# Nanobody variants against a RovC-like DNA-binding domain

The target is the T6SS transcription factor RovC-like DNA binding domain-containing protein from Alphaproteobacteria.

Target sequence: MSQFLDEPPQSEGLTDYDREHMKLYLRLLDAARDGADWREAARILFGVDPDAEPTRYQRMHDTHLARARWMSETGYRLLANEKQPHQP

Starting nanobody, numbered sequentially like the target: EVQLVESGGGLVQPGGSLRLSCAASGRTDDTFVMGWYRQAPGKGRELVAGIVSAVGHTGYADSVKGRFTISRDNAKNTLYLQMNSLRPEDTAVYYCAFLIADDGSSPPGYYTYWGQGTLVTVSS

Predicted complex (target, then binder):
Amino acid sequence: MSQFLDEPPQSEGLTDYDREHMKLYLRLLDAARDGADWREAARILFGVDPDAEPTRYQRMHDTHLARARWMSETGYRLLANEKQPHQP
Amino acid sequence: EVQLVESGGGLVQPGGSLRLSCAASGRTDDTFVMGWYRQAPGKGRELVAGIVSAVGHTGYADSVKGRFTISRDNAKNTLYLQMNSLRPEDTAVYYCAFLIADDGSSPPGYYTYWGQGTLVTVSS
């Protein structure tokens, strides 16, 4: 799955979309911590031209970052609810 | 590949302390959250403590709050669990786990890597 939704699905727990895009969420958190502008993050991380549809792509960036922050704030509890998807 | 090795377990009297270590090697740069789990005899594995790598938020099971502290040393790529005021019900095999994001595998998602475990016995 390489396609990004305009907004991530919302849930009280992890969604399949979240699991498939966890690296995107990590990169968004890193970019925000480093003070990156949303246009730069959108171009690099979503692979879009933020100037082509600025309202849409800013919303895309902001909603995914908000989801990533939520996951970061609840990450410990997310582990408690996860089945083991792979074995070492 | 990620490898995790726990150490620091042992036999301790109630009220005592132990510090567990989990040394990580391999590809750990996309770690989202790290944690300690434990499994007592005849019981399922339970999450004890976790720390989110990006922001350092920590969380604990209610049964260990105020007694256990999770921490990490990024320079040594090592996760710690400081266990104080130990009780007999803390007796278990303790496992560390790293949840690592993986968008290059099929299916895409994440992997949880586990160590082999270290035994903690709390007995009077």
């Amino acid at each position: 799955m390489s396609q990004f939704l305009d907004e991530p699905p919302q849930s009280e727990g992890l969604t399949d979309y979240d699991r498939e895009h966890m690296k995107l969420y990590l990169r968004l958190l890193d970019a925000a911590r480093d003070g990156a502008d949303w246009r730069e993050a959108a171009r690099i991380l979503f692979g879009v031209d933020p100037d082509a549809e600025p309202t849409r792509y800013q919303r895309m960036h902001d909603t995914h970052l908000a989801r990533a922050r939520w996951m970061s704030e609840t990450g410990y509890r997310l582990l408690a609810n996860e089945k083991q998807p792979h074995q070492p | 590949e990620v490898q995790l090795v726990e150490s620091g377990g042992g036999l301790v009297q109630p009220g005592g302390s132990l510090r567990l270590s989990c040394a990580a090697s391999g590809r750990t740069d996309d770690t989202f959250v790290m944690g300690w789990y434990r499994q007592a005899p005849g019981k399922g594995r339970e999450l004890v403590a976790g720390i989110v790598s990006a922001v350092g938020h920590t969380g604990y099971a209610d049964s260990v709050k105020g007694r256990f502290t999770i921490s990490r040393d990024n320079a040594k790529n090592t996760l710690y669990l400081q266990m104080n005021s130990l009780r007999p019900e803390d007796t278990a095999v303790y496992y560390c786990a790293f949840l690592i994001a993986d968008d290059g595998s099929s299916p895409p998602g994440y992997y949880t890597y586990w160590g082999q475990g270290t035994l903690v016995t709390v007995s009077s």

However plausible they look, all structures and binding effects here are computed, not measured.

## V33N

Does V33N give stronger binding than the starting design?

Prediction: No, binding weakens greatly. Val33 in CDR1 rests against the target's Leu79, and with asparagine no reliable pose emerges. A polar amide probably suits this greasy contact poorly.

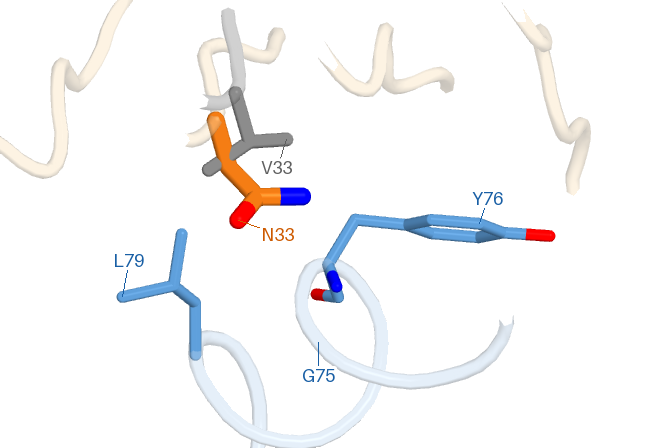
V33N near target Gly75, Tyr76 and Leu79, with the old side chain gray, the new one orange and target residues blue. Each close-up shows one of several predicted models, with close polar atoms joined by dashes; the text counts only contacts that most of the models share.

## A54N

Does A54N improve recognition of the target?

Prediction: No, recognition is about the same. CDR2 residue 54 exchanges packing against the target's Leu29 for a hydrogen bond to the target's Asp30. The two may roughly cancel, and alanine stays.

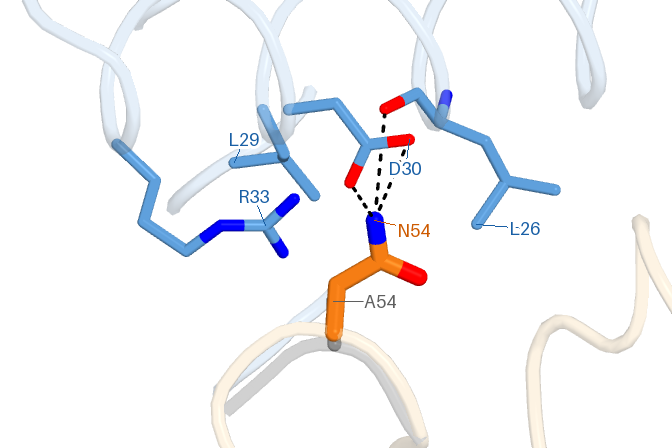
A54N near target Leu29 and Asp30.

## F32K/D103Y

Is binding preserved, improved or reduced after F32K/D103Y?

Prediction: Sharply reduced. Phe32 in CDR1 lies against target Met22, Leu26 and Met71, while Asp103 in CDR3 forms a salt bridge with target Lys23. The variant has no dependable pose. Either the charge in a nonpolar patch or the missing salt bridge could be responsible.

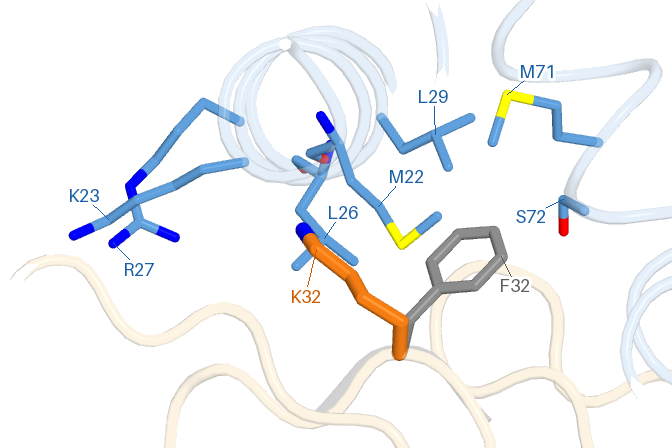
F32K, laid onto the earlier pose, near target Met22, Leu26 and Met71.

## V33G

Does V33G strengthen or weaken the complex?

Prediction: It weakens it. Glycine removes the side chain that meets target Leu79, and the binder's placement becomes uncertain. Together with V33N, this suggests position 33 needs some nonpolar bulk.

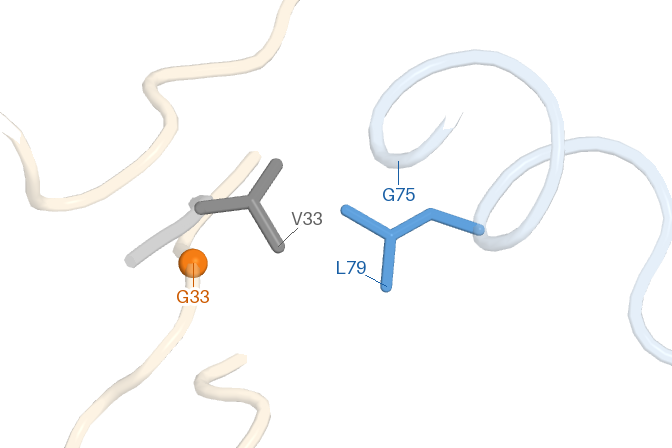
V33G near target Gly75 and Leu79.

## L99Y/D103R

Does L99Y/D103R cost any binding?

Prediction: Yes, some is lost, and no convincing pose remains. In CDR3, tyrosine may be too large for Leu99's spot against target Leu79, while arginine could repel target Lys23, which Asp103 attracts. The effects cannot be separated.

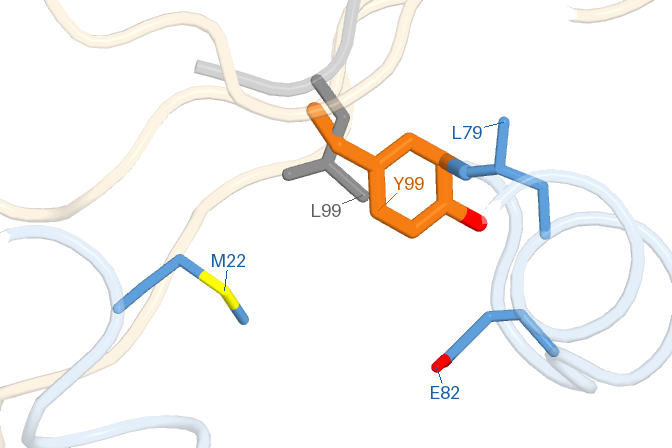
L99Y near target Met22, Leu79 and Glu82.

## S53V/P108N

Does S53V/P108N tend to improve or spoil binding?

Prediction: It improves it greatly. CDR2 position 53 makes no consistent target contact as serine or valine. In CDR3, Pro108 only grazes target Met1 and Glu20, whereas Asn108 makes a backbone hydrogen bond to target Arg19.

The pose shifts, bringing the binder's Val52 and His57 onto target Tyr76 and its Leu99 onto Ala80. Binder Val33 leaves target Leu79, Leu47 leaves Tyr76, and Val52 leaves Gly75. Replacing proline may free the loop to settle differently, but neither substitution is tested alone. Both enter the working design.

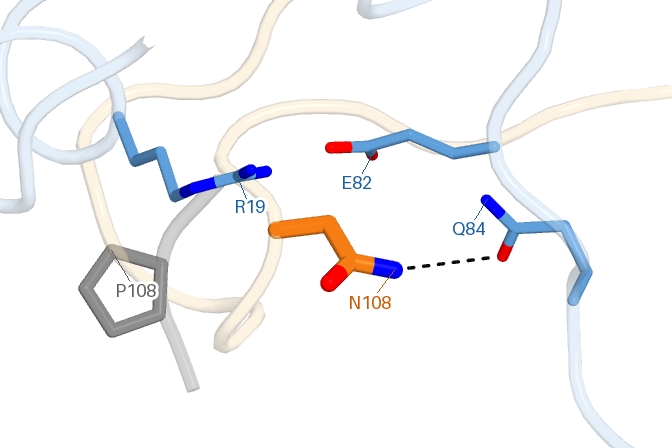
P108N near target Arg19, Glu82 and Gln84, with the old binder laid onto the new pose.

## Y110F

Does Y110F bind more strongly than the new working design?

Prediction: No, binding weakens. Tyr110 in CDR3 packs against target Leu79 and hydrogen-bonds to its backbone, as well as to Glu82 and Gln84. Phenylalanine keeps the packing but loses those bonds, suggesting that the hydroxyl matters. The binder's Asn108 also releases target Arg19.

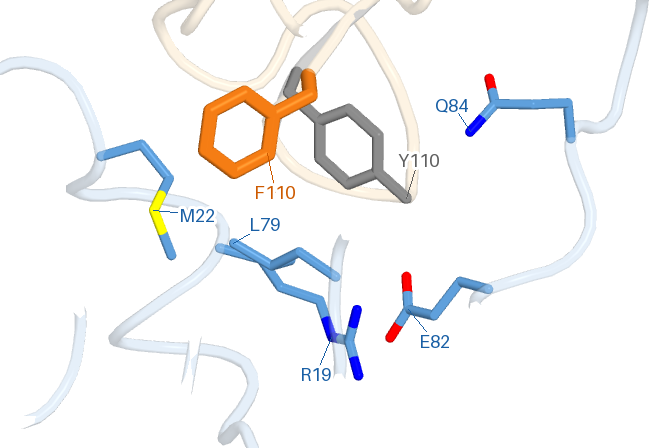
Y110F near target Leu79, Glu82 and Gln84.

## D102T/T112E

Does D102T/T112E improve recognition?

Prediction: No, recognition worsens. Both CDR3 positions start with only glancing contacts. Thr102 gains a backbone-to-backbone hydrogen bond with target Lys23, but Glu112 puts negative charge near target Glu82. The pose shifts, and binder Tyr110 loses its bond to the target's Leu79 backbone. Repulsion is a plausible contributor.

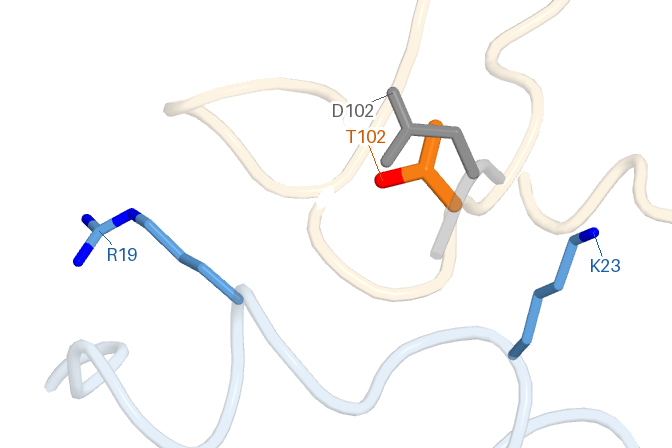
D102T near target Arg19 and Lys23.

## Y110Q

Is binding preserved, improved or reduced after Y110Q?

Prediction: Greatly reduced. Glutamine can form hydrogen bonds, yet it keeps none of Tyr110's contacts and merely brushes target His86 in a shifted pose. Since phenylalanine fares less badly, the ring probably contributes along with the hydroxyl.

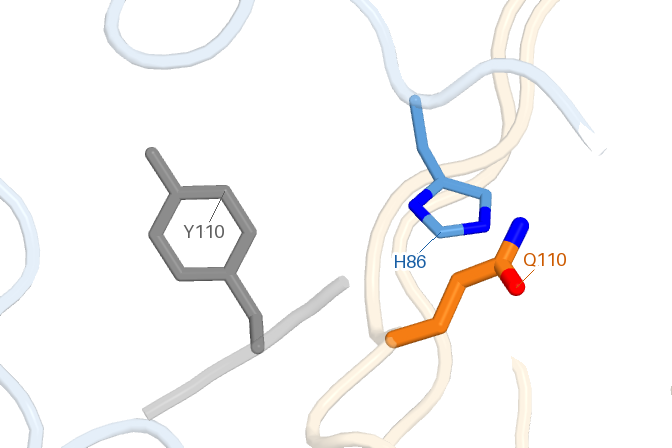
Y110Q near target His86, with the old binder laid onto the new pose.

## F32E/P107N

Does F32E/P107N strengthen or weaken the complex?

Prediction: It weakens it severely, leaving no reliable pose. Phe32 in the working design touches target Met22, Met71 and Leu79, an unwelcoming setting for glutamate. Pro107 hardly reaches target Arg19, but may help shape CDR3, so the blame could be shared.

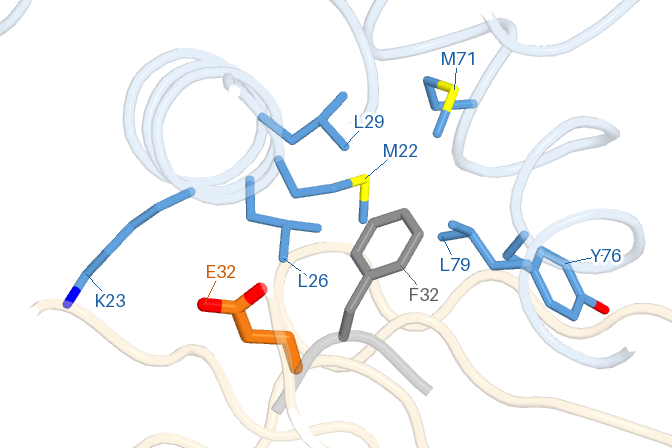
F32E near target Met22, Met71 and Leu79.

## F32I

Does F32I cost any binding?

Prediction: No, it gains binding. Isoleucine gives up phenylalanine's contacts with target Met22, Met71 and Leu79 and packs against Tyr76. The binder's Val33 and Leu47 now reach target Ala80, and Trp114 reaches Gln84, although Tyr37, Ala54 and His57 each lose a packing contact.

A smaller, still nonpolar side chain may let the binder sit more comfortably on this helix. Ile32 joins the working design.

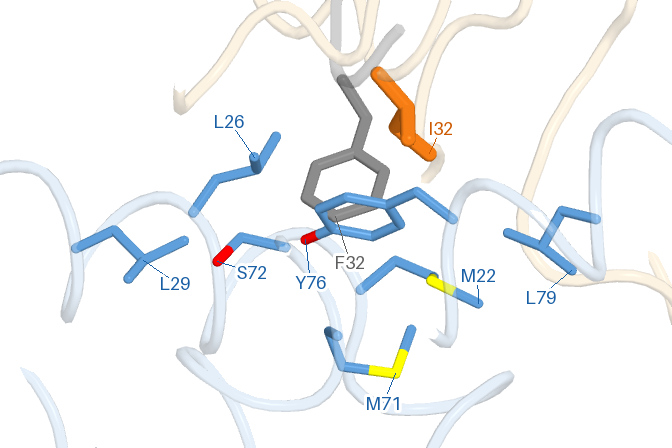
F32I near target Met22, Met71, Tyr76 and Leu79.

## A101P/Y110F

Does A101P/Y110F tend to improve or spoil binding?

Prediction: It tends to spoil it. Proline at CDR3 position 101 keeps alanine's contact with target Met22 and adds Lys23. Phe110 packs against target Leu79 and Gln84 but loses tyrosine's hydrogen bonds. The added packing apparently fails to compensate.

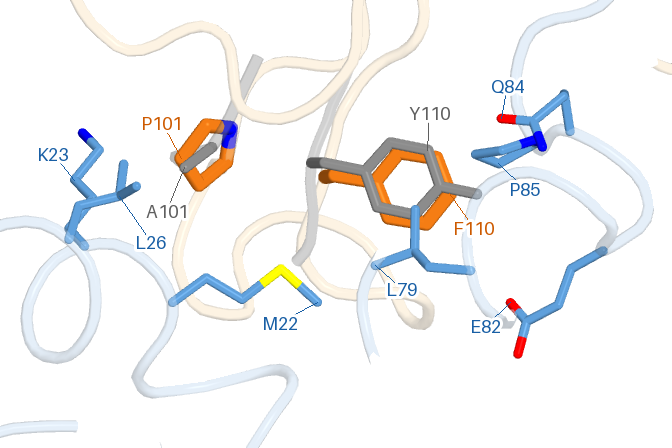
A101P/Y110F near target Met22, Lys23, Leu79 and Gln84.

## T112P

Does T112P give stronger binding than the working design?

Prediction: No, binding weakens. Thr112 just skims target Gln84, while proline packs against Glu82. Nearby, binder Tyr110 loses its bond to the target's Leu79 backbone, perhaps because proline constrains the loop.

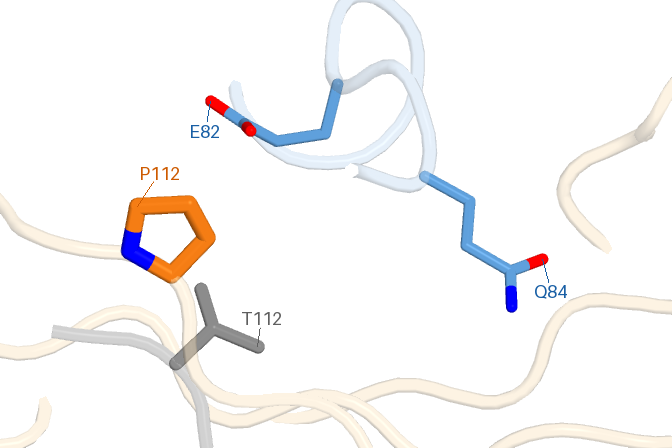
T112P near target Glu82 and Gln84.

## Y110F/T112I

Does Y110F/T112I improve recognition?

Prediction: No, recognition is much worse. Ile112 packs against target Gln84, where threonine makes little contact, but Phe110 again lacks tyrosine's hydrogen bonds. The binder's Leu99 also slips off target Leu79, and its Asp30 off Leu26.

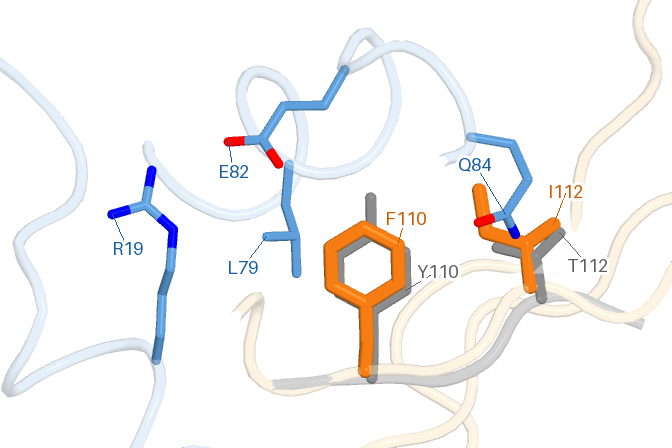
Y110F/T112I near target Leu79, Glu82 and Gln84.

## I32F/T112I

Is binding preserved, improved or reduced after I32F/T112I?

Prediction: Sharply reduced. The restored Phe32 touches target Met22, Met71 and Leu79 as well as Tyr76, and Ile112 meets Gln84. However, binder Val33 loses target Ala80 and Val55 loses Ser72. Undoing the favorable F32I probably explains part of the drop, despite the ring's wider reach.

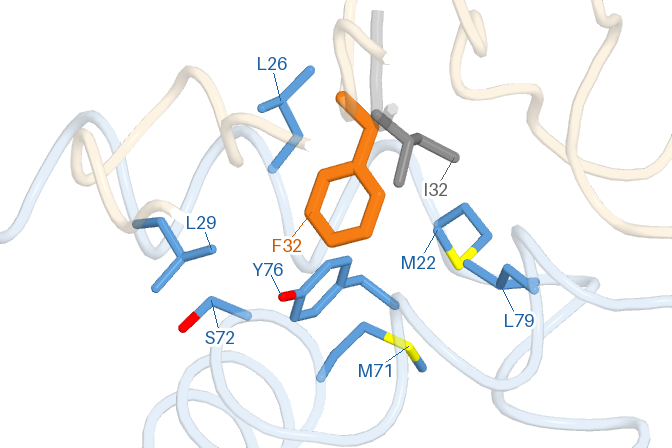
I32F near target Met22, Met71, Tyr76 and Leu79.

## Y110F with Ile32 in place

Does Y110F alone strengthen or weaken the current complex?

Prediction: It weakens it. The ring stays on target Leu79, but the bonds to that residue's backbone and to Glu82 vanish, and binder Leu99 loses its Leu79 contact. The drop is smaller than for Y110F/T112I, suggesting that Ile112 adds a penalty there.

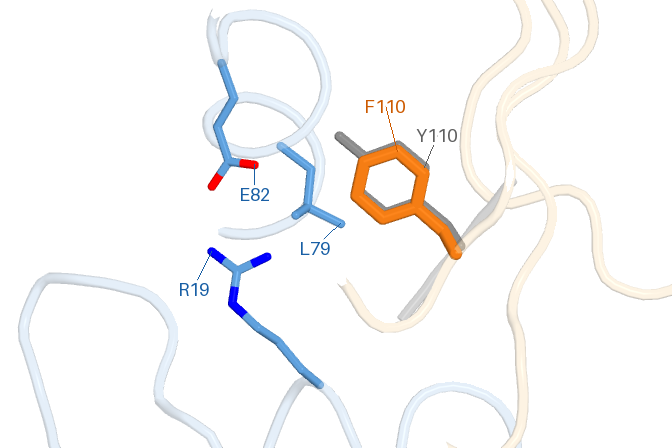
Y110F near target Arg19, Leu79 and Glu82.

## A101P/T112I

Does A101P/T112I cost any binding?

Prediction: Yes, a great deal. Pro101 again adds target Lys23 to its Met22 contact, while Ile112 finds no lasting partner. The contacts do not explain so large a loss, though every variant carrying Ile112 fares very poorly.

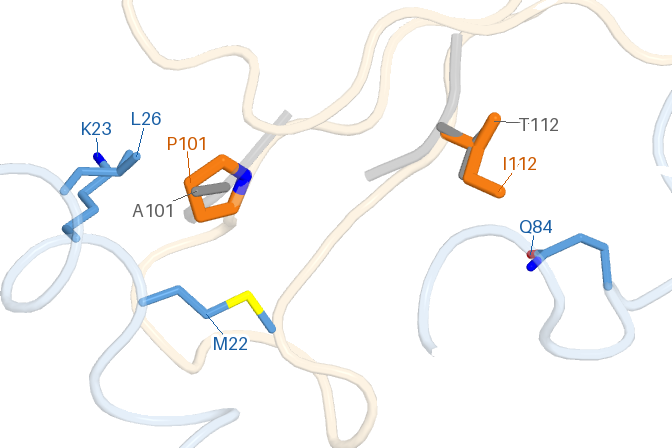
A101P/T112I near target Met22, Lys23 and Gln84.

## I32N/T58I

Does I32N/T58I tend to improve or spoil binding?

Prediction: It spoils it badly. Asn32 still lies against target Tyr76, and CDR2 position 58 has no consistent target contact before or after. The binder's Asp30 loses target Leu26, while Ala54 regains Leu29. A polar group in isoleucine's place may be costly, but an indirect effect of T58I remains possible.

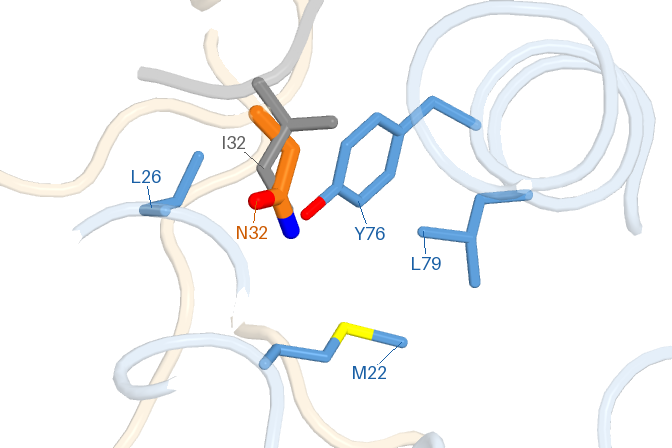
I32N near target Met22, Leu26, Tyr76 and Leu79.

## The best design

The best design carries F32I/S53V/P108N. It has a confidently modelled interface and is predicted to bind far better than the starting nanobody.

Final sequence: EVQLVESGGGLVQPGGSLRLSCAASGRTDDTIVMGWYRQAPGKGRELVAGIVVAVGHTGYADSVKGRFTISRDNAKNTLYLQMNSLRPEDTAVYYCAFLIADDGSSPNGYYTYWGQGTLVTVSS

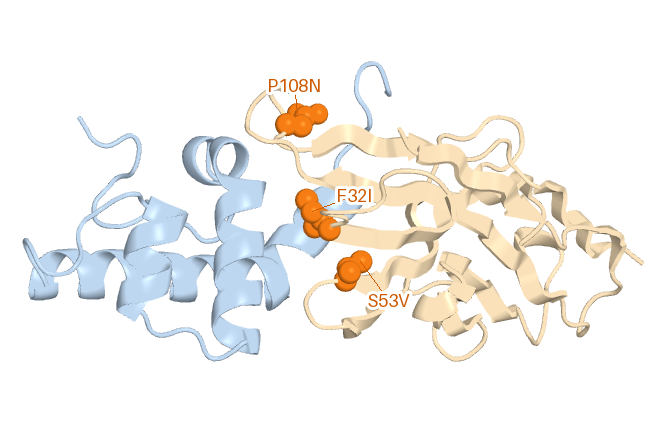
The final complex, with the target pale blue, the binder pale orange and the side chains that differ from the start as orange spheres.

## What this target wants

The predictions favor nonpolar side chains against the target's Tyr76, Leu79 and Ala80, supplied by the binder's Ile32, Val33, Leu47, Val52 and Leu99. At position 32, isoleucine beats phenylalanine despite touching fewer residues. At position 110 they favor tyrosine, which both packs against target Leu79 and hydrogen-bonds to its backbone and to Glu82.

They also favor Val53 and Asn108 as a pair, with Asn108 making a backbone hydrogen bond to target Arg19. The modelled interface includes salt bridges from binder Asp30 to target Lys23 and Arg27, and hydrogen bonds from His57 to Glu73 and from Tyr37 to the Ala80 backbone, though these three binder positions are never varied.

The predictions argue against asparagine or glycine at 33, phenylalanine or glutamine at 110, and proline at 112. Polar or charged residues at 32, glutamate or isoleucine at 112, and replacements for Ala101 or Asp103 also look unfavorable, although that evidence comes only from paired substitutions.